# Fitting a minibinder to an FCP1 homology domain

The target, an FCP1 homology domain-containing protein from the Panicoideae grasses: MAANSPFDCVLLDLDDTLYPGNTGIGPALKRNIDEFLQSIPQRKVLFTNSDRAHMKRALERLGVDEAVFDAVVCFETMNPHLFGGEAREERVDGGDHPVVVLKPAVDAIVAGLRAAGSNPRRTLFLDDSERNITAGKALGLRTALVGKRVRSKDADYALENIGALRRVIPEIWGVVAGGESERSDHSIDKMPMRSDLDSIIQPTSIQA

The starting design, a 74-residue minibinder: SLEEEIEKIIEELVKSVGDDEQVPVAVKMIDEEVGDRLEVFIYLEKDDRKAYVFVRIKNKKGKLSFKFFQYYLE

Backbone model:
């Protein structure tokens, strides 16, 4: 863990956060994202509304070993009650159905916090959804909105894509935000995520 | 197909739900080809342009199985 970092854990959304949903996953992103995730020194928790099958497919396409994450919170982990039926009463009428837990619900954010296992004020939550970010902030998380250049009210940071993380939140690696460390480390340690994305991934929009 | 019916339901929900709402909807259906009974739970996140769908399937013998779908909204 970086000695001067304000963070002990990074809580990461999957879709539209670790990769842009509109452009797919190319070979260079695939290689760069795994190396990039390994460079993050804190405990990493994957926190997705998707099911385990989708998560596994996405990580495979990203070239990311699931073991990079210290814990996974997904549909099945948030909703174990939906998959056990033998000992539980099954609901039969249309107005009586089981509770489903998904972000931004409080119980989902709590599940993410439990998996993080650290002070919410020292846990950085990255998600592309403003509603998820607002819910995370309400429960004390530090927040980074991914896919936007401009911060929302409840986002402590905003990044256009995950590749900008080192530039926008250098304190993850214990580097003071601003020019000092950037100047001294200019030549050797910056991961070039943005240029790889531009060279391989189609632009976000092609006007019809 | 089941996917096509789910897509139609999502399209109607998008028209009827405000941008700042997450709407849980439970729908009961029968798979006409095999007679399975389905409970379809749809969770719509319009501001994030996603829908999550969980399906509980009970066959004629009462045995449960499950499907999960994720959709991007137009």
């Amino acid at each position: 863990m970086a000695a001067n970092s304000p963070f002990d854990c990074v809580l990461l959304d999957l879709d539209d956060t670790l990769y842009p949903g509109n452009t797919g996953i190319g070979p260079a992103l695939k290689r760069n994202i795994d190396e990039f995730l390994q460079s993050i020194p804190q405990r990493k928790v994957l926190f997705t509304n998707s099911d385990r099958a989708h998560m596994k497919r996405a990580l495979e396409r990203l070239g990311v070993d699931e073991a990079v994450f210290d814990a996974v919170v997904c549909f099945e982990t948030m909703n174990p009650h939906l998959f056990g039926g033998e000992a539980r009463e099954e609901r039969v009428d249309g107005g009586d159905h089981p509770v489903v837990v998904l972000k931004p619900a409080v119980d989902a954010i709590v599940a993410g916090l439990r998996a993080a296992g650290s002070n919410p004020r020292r846990t950085l939550f990255l998600d592309d959804s403003e509603r998820n970010i607002t819910a995370g902030k309400a429960l004390g998380l530090r927040t980074a909105l991914v896919g936007k250049r401009v911060r929302s009210k409840d986002a402590d940071y905003a990044l256009e894509n995950i590749g900008a993380l080192r530039r926008v939140i250098p304190e993850i690696w214990g580097v003071v935000a601003g020019g000092e460390s950037e100047r001294s480390d200019h030549s050797i340690d910056k991961m070039p995520m943005r240029s790889d994305l531009d060279s391989i991934i189609q632009p976000t929009s092609i006007q019809a | 197909s089941l996917e096509e019916e789910i897509e139609k339901i999502i399209e109607e929900l998008v028209k009827s739900v405000g941008d700042d709402e997450q709407v849980p909807v439970a729908v009961k259906m029968i798979d006409e080809e095999v007679g399975d009974r389905l409970e379809v739970f749809i969770y719509l996140e319009k501001d994030d342009r996603k829908a999550y769908v969980f399906v509980r399937i009970k066959n004629k013998k009462g045995k449960l199985s499950f499907k999960f779908f994720q959709y991007y909204l137009e």

The binder lays a four-stranded sheet against the target. One part of the site is hydrophobic, formed by target F75, L82, F83, P98, V100 and L102. Another is polar, with the target's acidic D15, D16 and D128 and its basic R131.

All structures and binding outcomes here come from computation, and none has been measured. Each mutant carries one swap in the binder and is compared with the template, the best design so far.

## The sheet face and its margins

Binder F66, on strand 4, rests against target F83. Does F66K damage binding?

Result: It does; predicted binding suffers. The lysine touches target L82 and hydrogen-bonds to its backbone, but the binder shifts and its D47 loses contact with target R131. The new polar bond probably cannot repay the loss of two aromatic rings lying together.

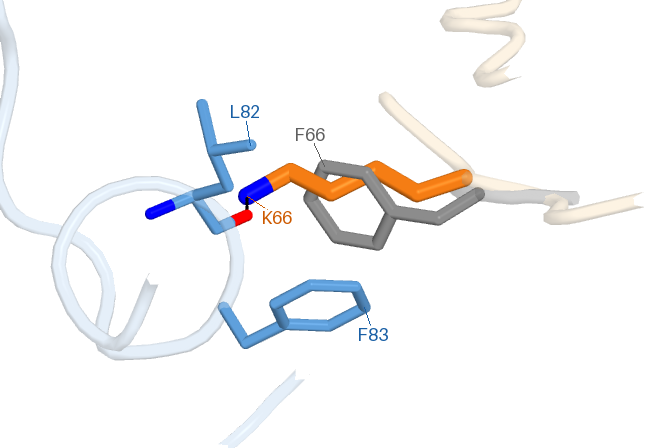
F66K beside target L82 and F83, with the old side chain in gray, the new one in orange and target residues in blue. Only one of the repeated predictions is pictured each time, with dashes for its possible hydrogen bonds; some don't hold up in repeat predictions, and the text doesn't count them.

Binder L64, on the same strand, only grazes target G85. Should L64T be avoided?

Result: Yes, predicted binding drops. Threonine makes no lasting contact. Elsewhere, binder D48 gains a hydrogen bond to target S129, but binder F54 leaves target F83 and binder Q70 loses its bond to target S50. Leucine may matter by positioning other side chains.

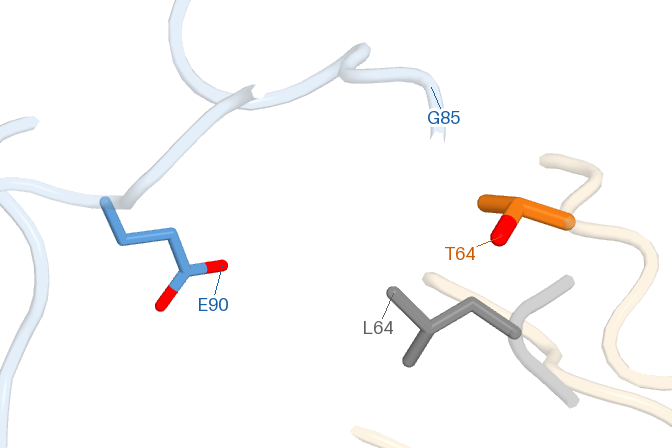
L64T with target G85 and E90.

Binder Y43, on strand 2, lies across target V100 and L102. Is Y43D likely to make the binder stickier?

Result: No, it is predicted to be far less sticky. Aspartate reaches only L102, the binder moves, and its Q70 loses the bond to target S50. A short, charged side chain is probably a poor cover for this hydrophobic surface.

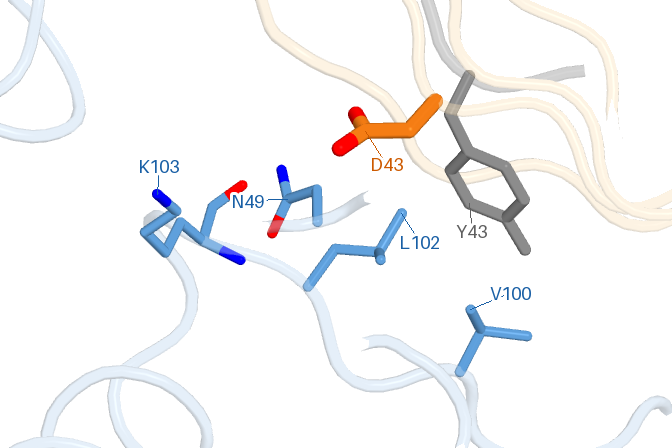
Y43D with target N49, V100, L102 and K103.

Binder Q22, on strand 1, brushes target L102, K103, P104 and R131. Is the effect of Q22R on affinity enhancing, neutral or detrimental?

Result: Neutral, by prediction, and the template keeps its glutamine. Arginine merely skims target P104. Neither side chain engages firmly, which may be why the added charge matters little.

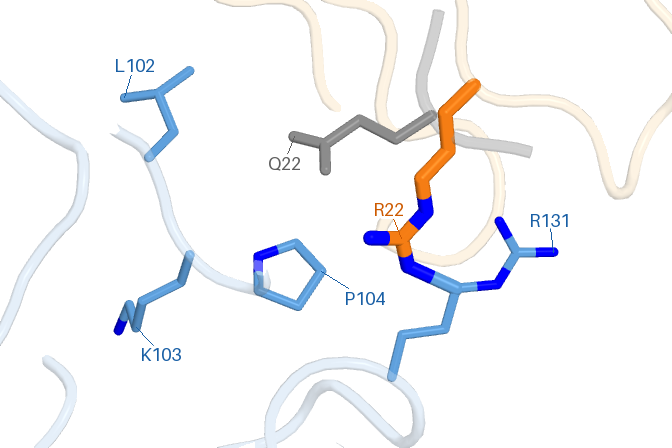
Q22R with target L102, K103, P104 and R131.

Back at binder L64, with its faint touch on target G85, does the larger ring of L64F harm binding?

Result: It does; modelled binding weakens. Phenylalanine finds no stable partner, and binder F54 again parts from target F83. With both a smaller polar residue and a larger hydrophobic one falling short, leucine's particular shape seems to count.

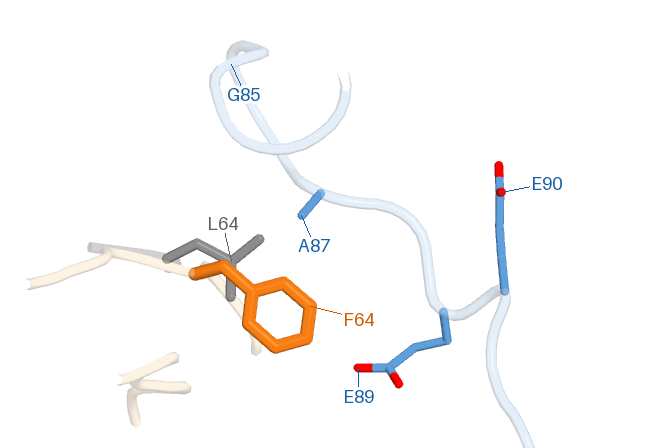
L64F with target G85, A87, E89 and E90.

## Strand 4 at the acidic loop

Binder Y72 leans on target D16 and hydrogen-bonds to it. Should Y72R be avoided?

Result: No, it boosts predicted binding, and this mutant becomes the template. Arginine forms a salt bridge with D16, while its backbone hydrogen-bonds to the backbones of T204 and I206 in the target's tail. Binder E74 also gains contact with target Q207. A positive charge plausibly suits this acidic spot better than a neutral hydroxyl, although the pairing with the tail may share the credit.

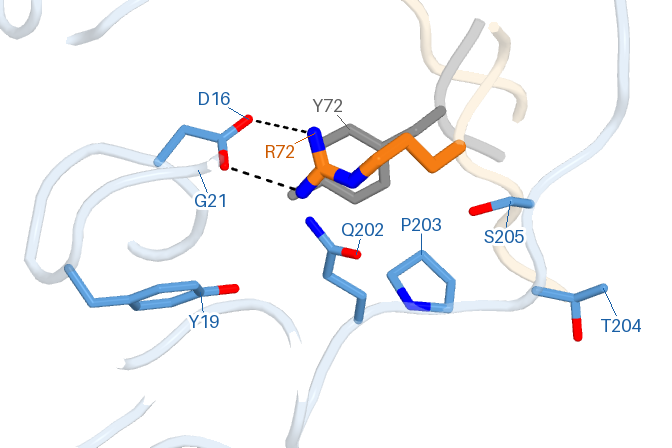
Y72R with target D16, Y19, G21 and residues Q202 to S205.

## Strands 1 and 2 and a neighbouring loop

Binder P24, within strand 1, has no consistent contact with the target. Is P24N likely to make the binder stickier?

Result: Yes, likely stickier by prediction, so the template now carries both Y72R and P24N. Asparagine itself just grazes target V100. However, binder Q22 and E45 settle against target R131, binder R56 gains a hydrogen bond to the backbone of target L82, and binder D48 no longer sits near the like charge of target D16. Proline lacks the backbone NH that strands use for pairing, so replacing it may let the sheet seat better.

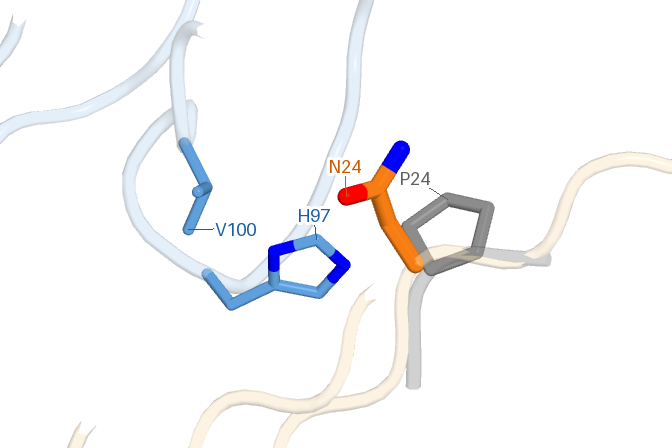
P24N with target H97 and V100.

In this template, binder Y43 rests on target L102. Is Y43N enhancing, neutral or detrimental?

Result: Detrimental to predicted affinity. Asparagine touches target V100 instead, and the binder slides. At target R131, binder D20 trades a backbone hydrogen bond for a salt bridge and close contact, while binder Q22 lets go. Binder N24 replaces A26 against target H97. Since neutral asparagine also falls short, aspartate's charge was probably not the whole problem, and the position seems to need tyrosine's broad ring.

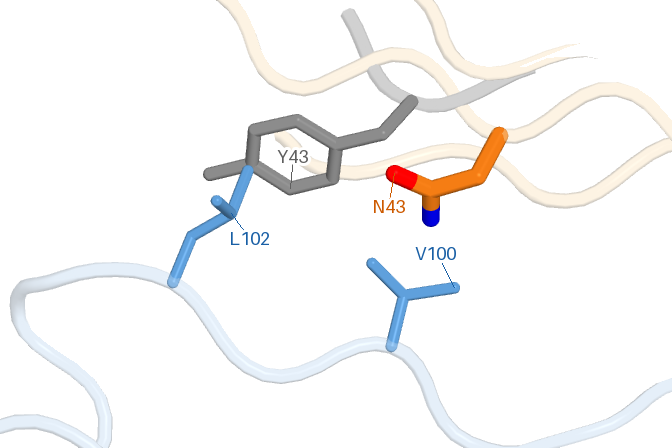
Y43N with target V100 and L102, the old binder overlaid on the new pose.

Binder D20, in a loop, has a backbone hydrogen bond with target R131. Does D20N damage binding?

Result: It doesn't; predicted binding is about level, and the template stays as it is. Asparagine keeps that bond, though the binder moves and its R56 loses the bond to target L82. The acidic charge at position 20 appears dispensable.

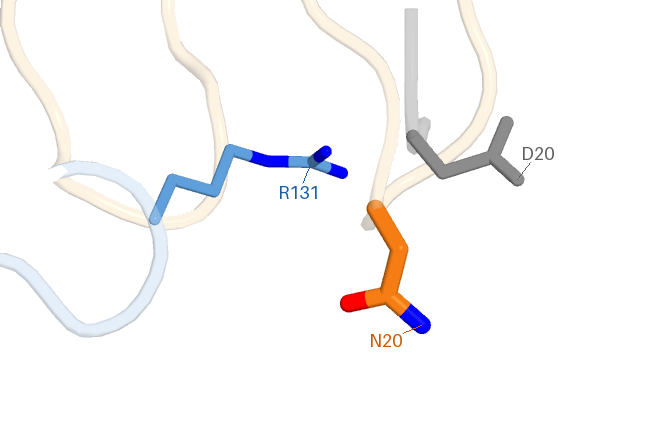
D20N with target R131.

## Around the L82 helix and the target's tail

Binder R56, on strand 3, hydrogen-bonds to the backbone of target L82. Should the conservative swap R56K be avoided?

Result: Yes, predicted binding drops steeply. The mutant cannot be placed on the target with confidence, so there are no new contacts to interpret. Lysine keeps the charge, which suggests that arginine's reach or its flat guanidinium group matters. The single hydrogen bond is unlikely to explain everything, since D20N loses it at little cost.

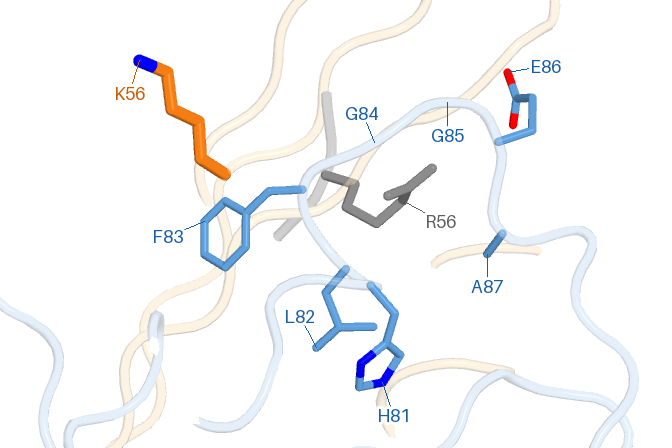
R56K with target residues H81 to A87, the mutant overlaid on the template's pose.

Binder E74, the last residue of the chain, touches target S205 and I206, hydrogen-bonding to the first and pairing backbones with the second. Is E74N likely to make the binder stickier?

Result: No, predicted binding is essentially unchanged, and the swap is not kept. Asparagine holds none of those contacts reliably. The salt bridge from binder D47 to target R131 also goes, as does the bond from binder R56 to target L82. The contacts do not explain why these losses cost so little.

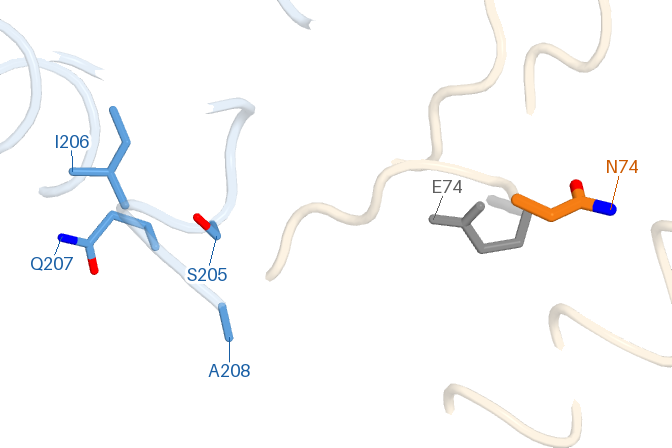
E74N with target S205, I206, Q207 and A208.

Binder L64 now lightly touches target G84 and G85. Is L64M enhancing, neutral or detrimental?

Result: Strongly detrimental in the prediction. Methionine has no lasting contact, and the binder repositions. Its Y43 gains target V100 and its R56 forms a salt bridge with target E89, but binder F41, E45 and F54 lose target V100, R131 and F83, respectively. All three swaps at position 64 separate F54 from F83, suggesting that leucine supports this aromatic contact indirectly.

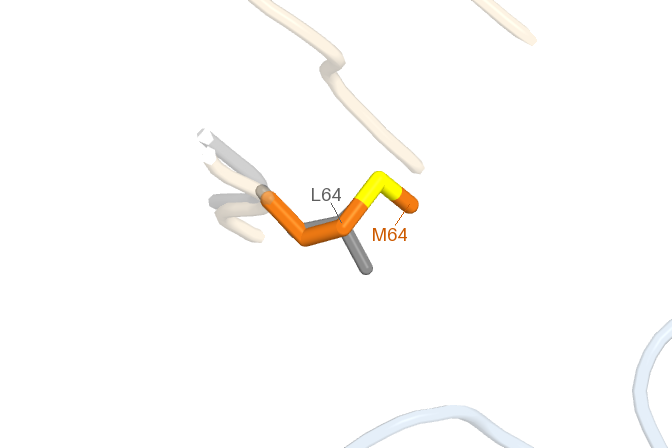
L64M, with the old binder overlaid on the new pose and no target residue near enough to draw.

Binder V14, on helix 1, sits against A208 at the tip of the target's tail. Does V14I hurt binding?

Result: It doesn't; computed binding is stable, and the template retains valine. Isoleucine does not hold on to A208, and binder Q22 loses target R131. A small contact at the end of a chain probably contributes little.

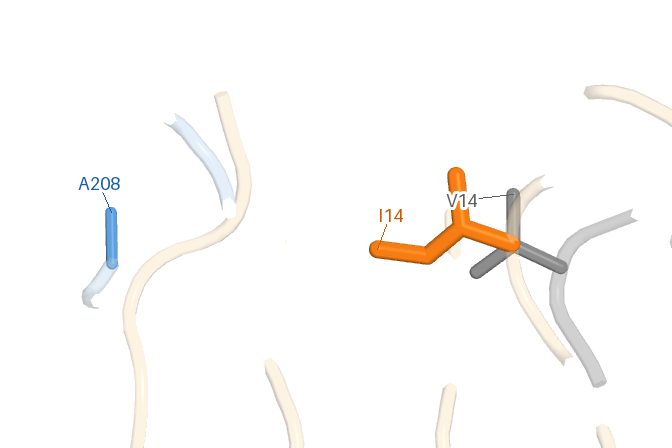
V14I with target A208.

Returning to binder R56 and its bond to the backbone of target L82, should R56Y be avoided?

Result: Yes, predicted binding falls sharply. Tyrosine lies against target L82 and P98, but the binder adopts a different pose. Neither lysine's charge nor tyrosine's flat ring is enough, so arginine's combination of length, charge and hydrogen-bond donors may be what fits.

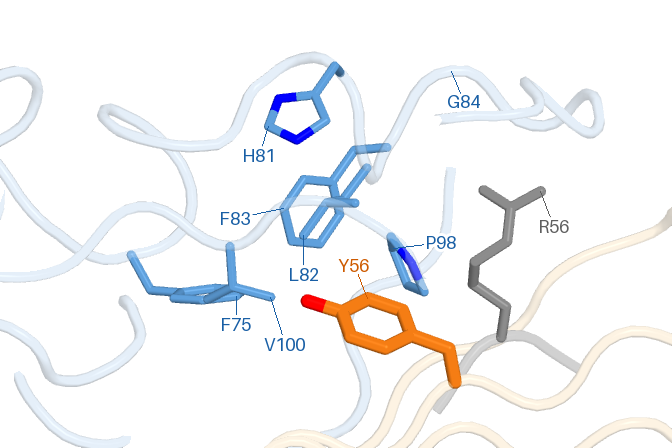
R56Y with target F75, H81 to G84, P98 and V100.

## Position 39 on strand 2

Binder E39 makes no persistent contact with the target. Is E39I, which brings in a residue that favors strands, likely to make the binder stickier?

Result: No, it is predicted to be much less sticky. No reliable bound arrangement emerges, and the contacts offer no explanation.

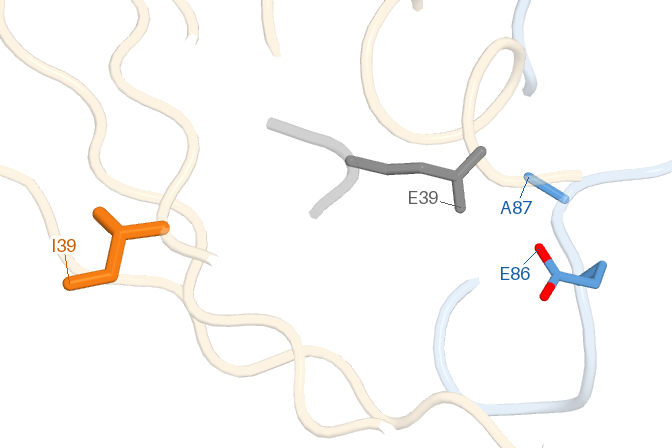
E39I with target E86 and A87, the mutant overlaid on the template's pose.

Leucine branches farther from the backbone than isoleucine does. With binder E39 still lacking a regular partner on the target, is E39L enhancing, neutral or detrimental?

Result: Severely detrimental to predicted binding. The binder's placement is again uncertain, so isoleucine's branching is unlikely to be the sole cause.

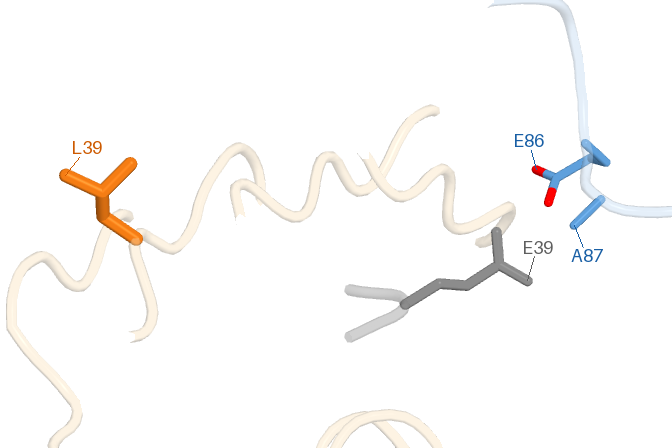
E39L with target E86 and A87, the mutant overlaid on the template's pose.

E39R keeps this noncontacting binder position polar but reverses its charge. Does it damage binding?

Result: It does; predicted binding suffers greatly, again without a trustworthy pose. The three swaps share the loss of glutamate. It might stabilize the binder's own sheet or orient a nearby side chain, but the target contacts cannot settle this.

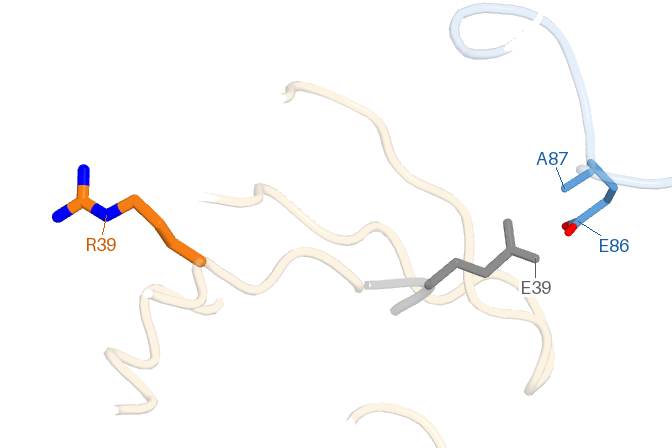
E39R with target E86 and A87, the mutant overlaid on the template's pose.

## The whole interface

The best design combines Y72R and P24N. It is predicted to bind far better than the starting design, with a confidently modelled interface.

Its sequence: SLEEEIEKIIEELVKSVGDDEQVNVAVKMIDEEVGDRLEVFIYLEKDDRKAYVFVRIKNKKGKLSFKFFQYRLE

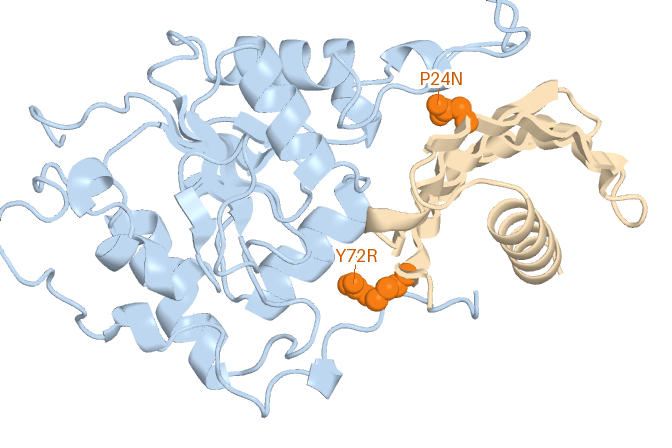
The final complex, with the target in pale blue, the binder in pale orange and the side chains that differ from the start as orange spheres.

The predictions favor aromatic side chains over the target's hydrophobic surface. Binder F54 and F66 meet target F83, binder Y43 and Y52 cover target L102, and binder F41 and F68 extend the layer to target P98, V100 and F75. Of these, only positions 43 and 66 are tested, and both prefer their rings to the polar replacements tried.

At the polar end, the modelled interface pairs opposite charges. Binder R72 and K50 meet target D16, with K50 also reaching target D128, while binder E45 and D47 meet target R131. Binder Q70 hydrogen-bonds to target D15 and S50, and the end of strand 4 pairs with the target's tail. Arginine is favored over tyrosine at binder position 72, and asparagine over proline at 24.

Binder positions 14, 20, 22 and 74 tolerate the swaps tried, without gain. The predictions argue against replacing binder R56, even with lysine, and against changing L64 or E39, although those two have little or no direct contact with the target.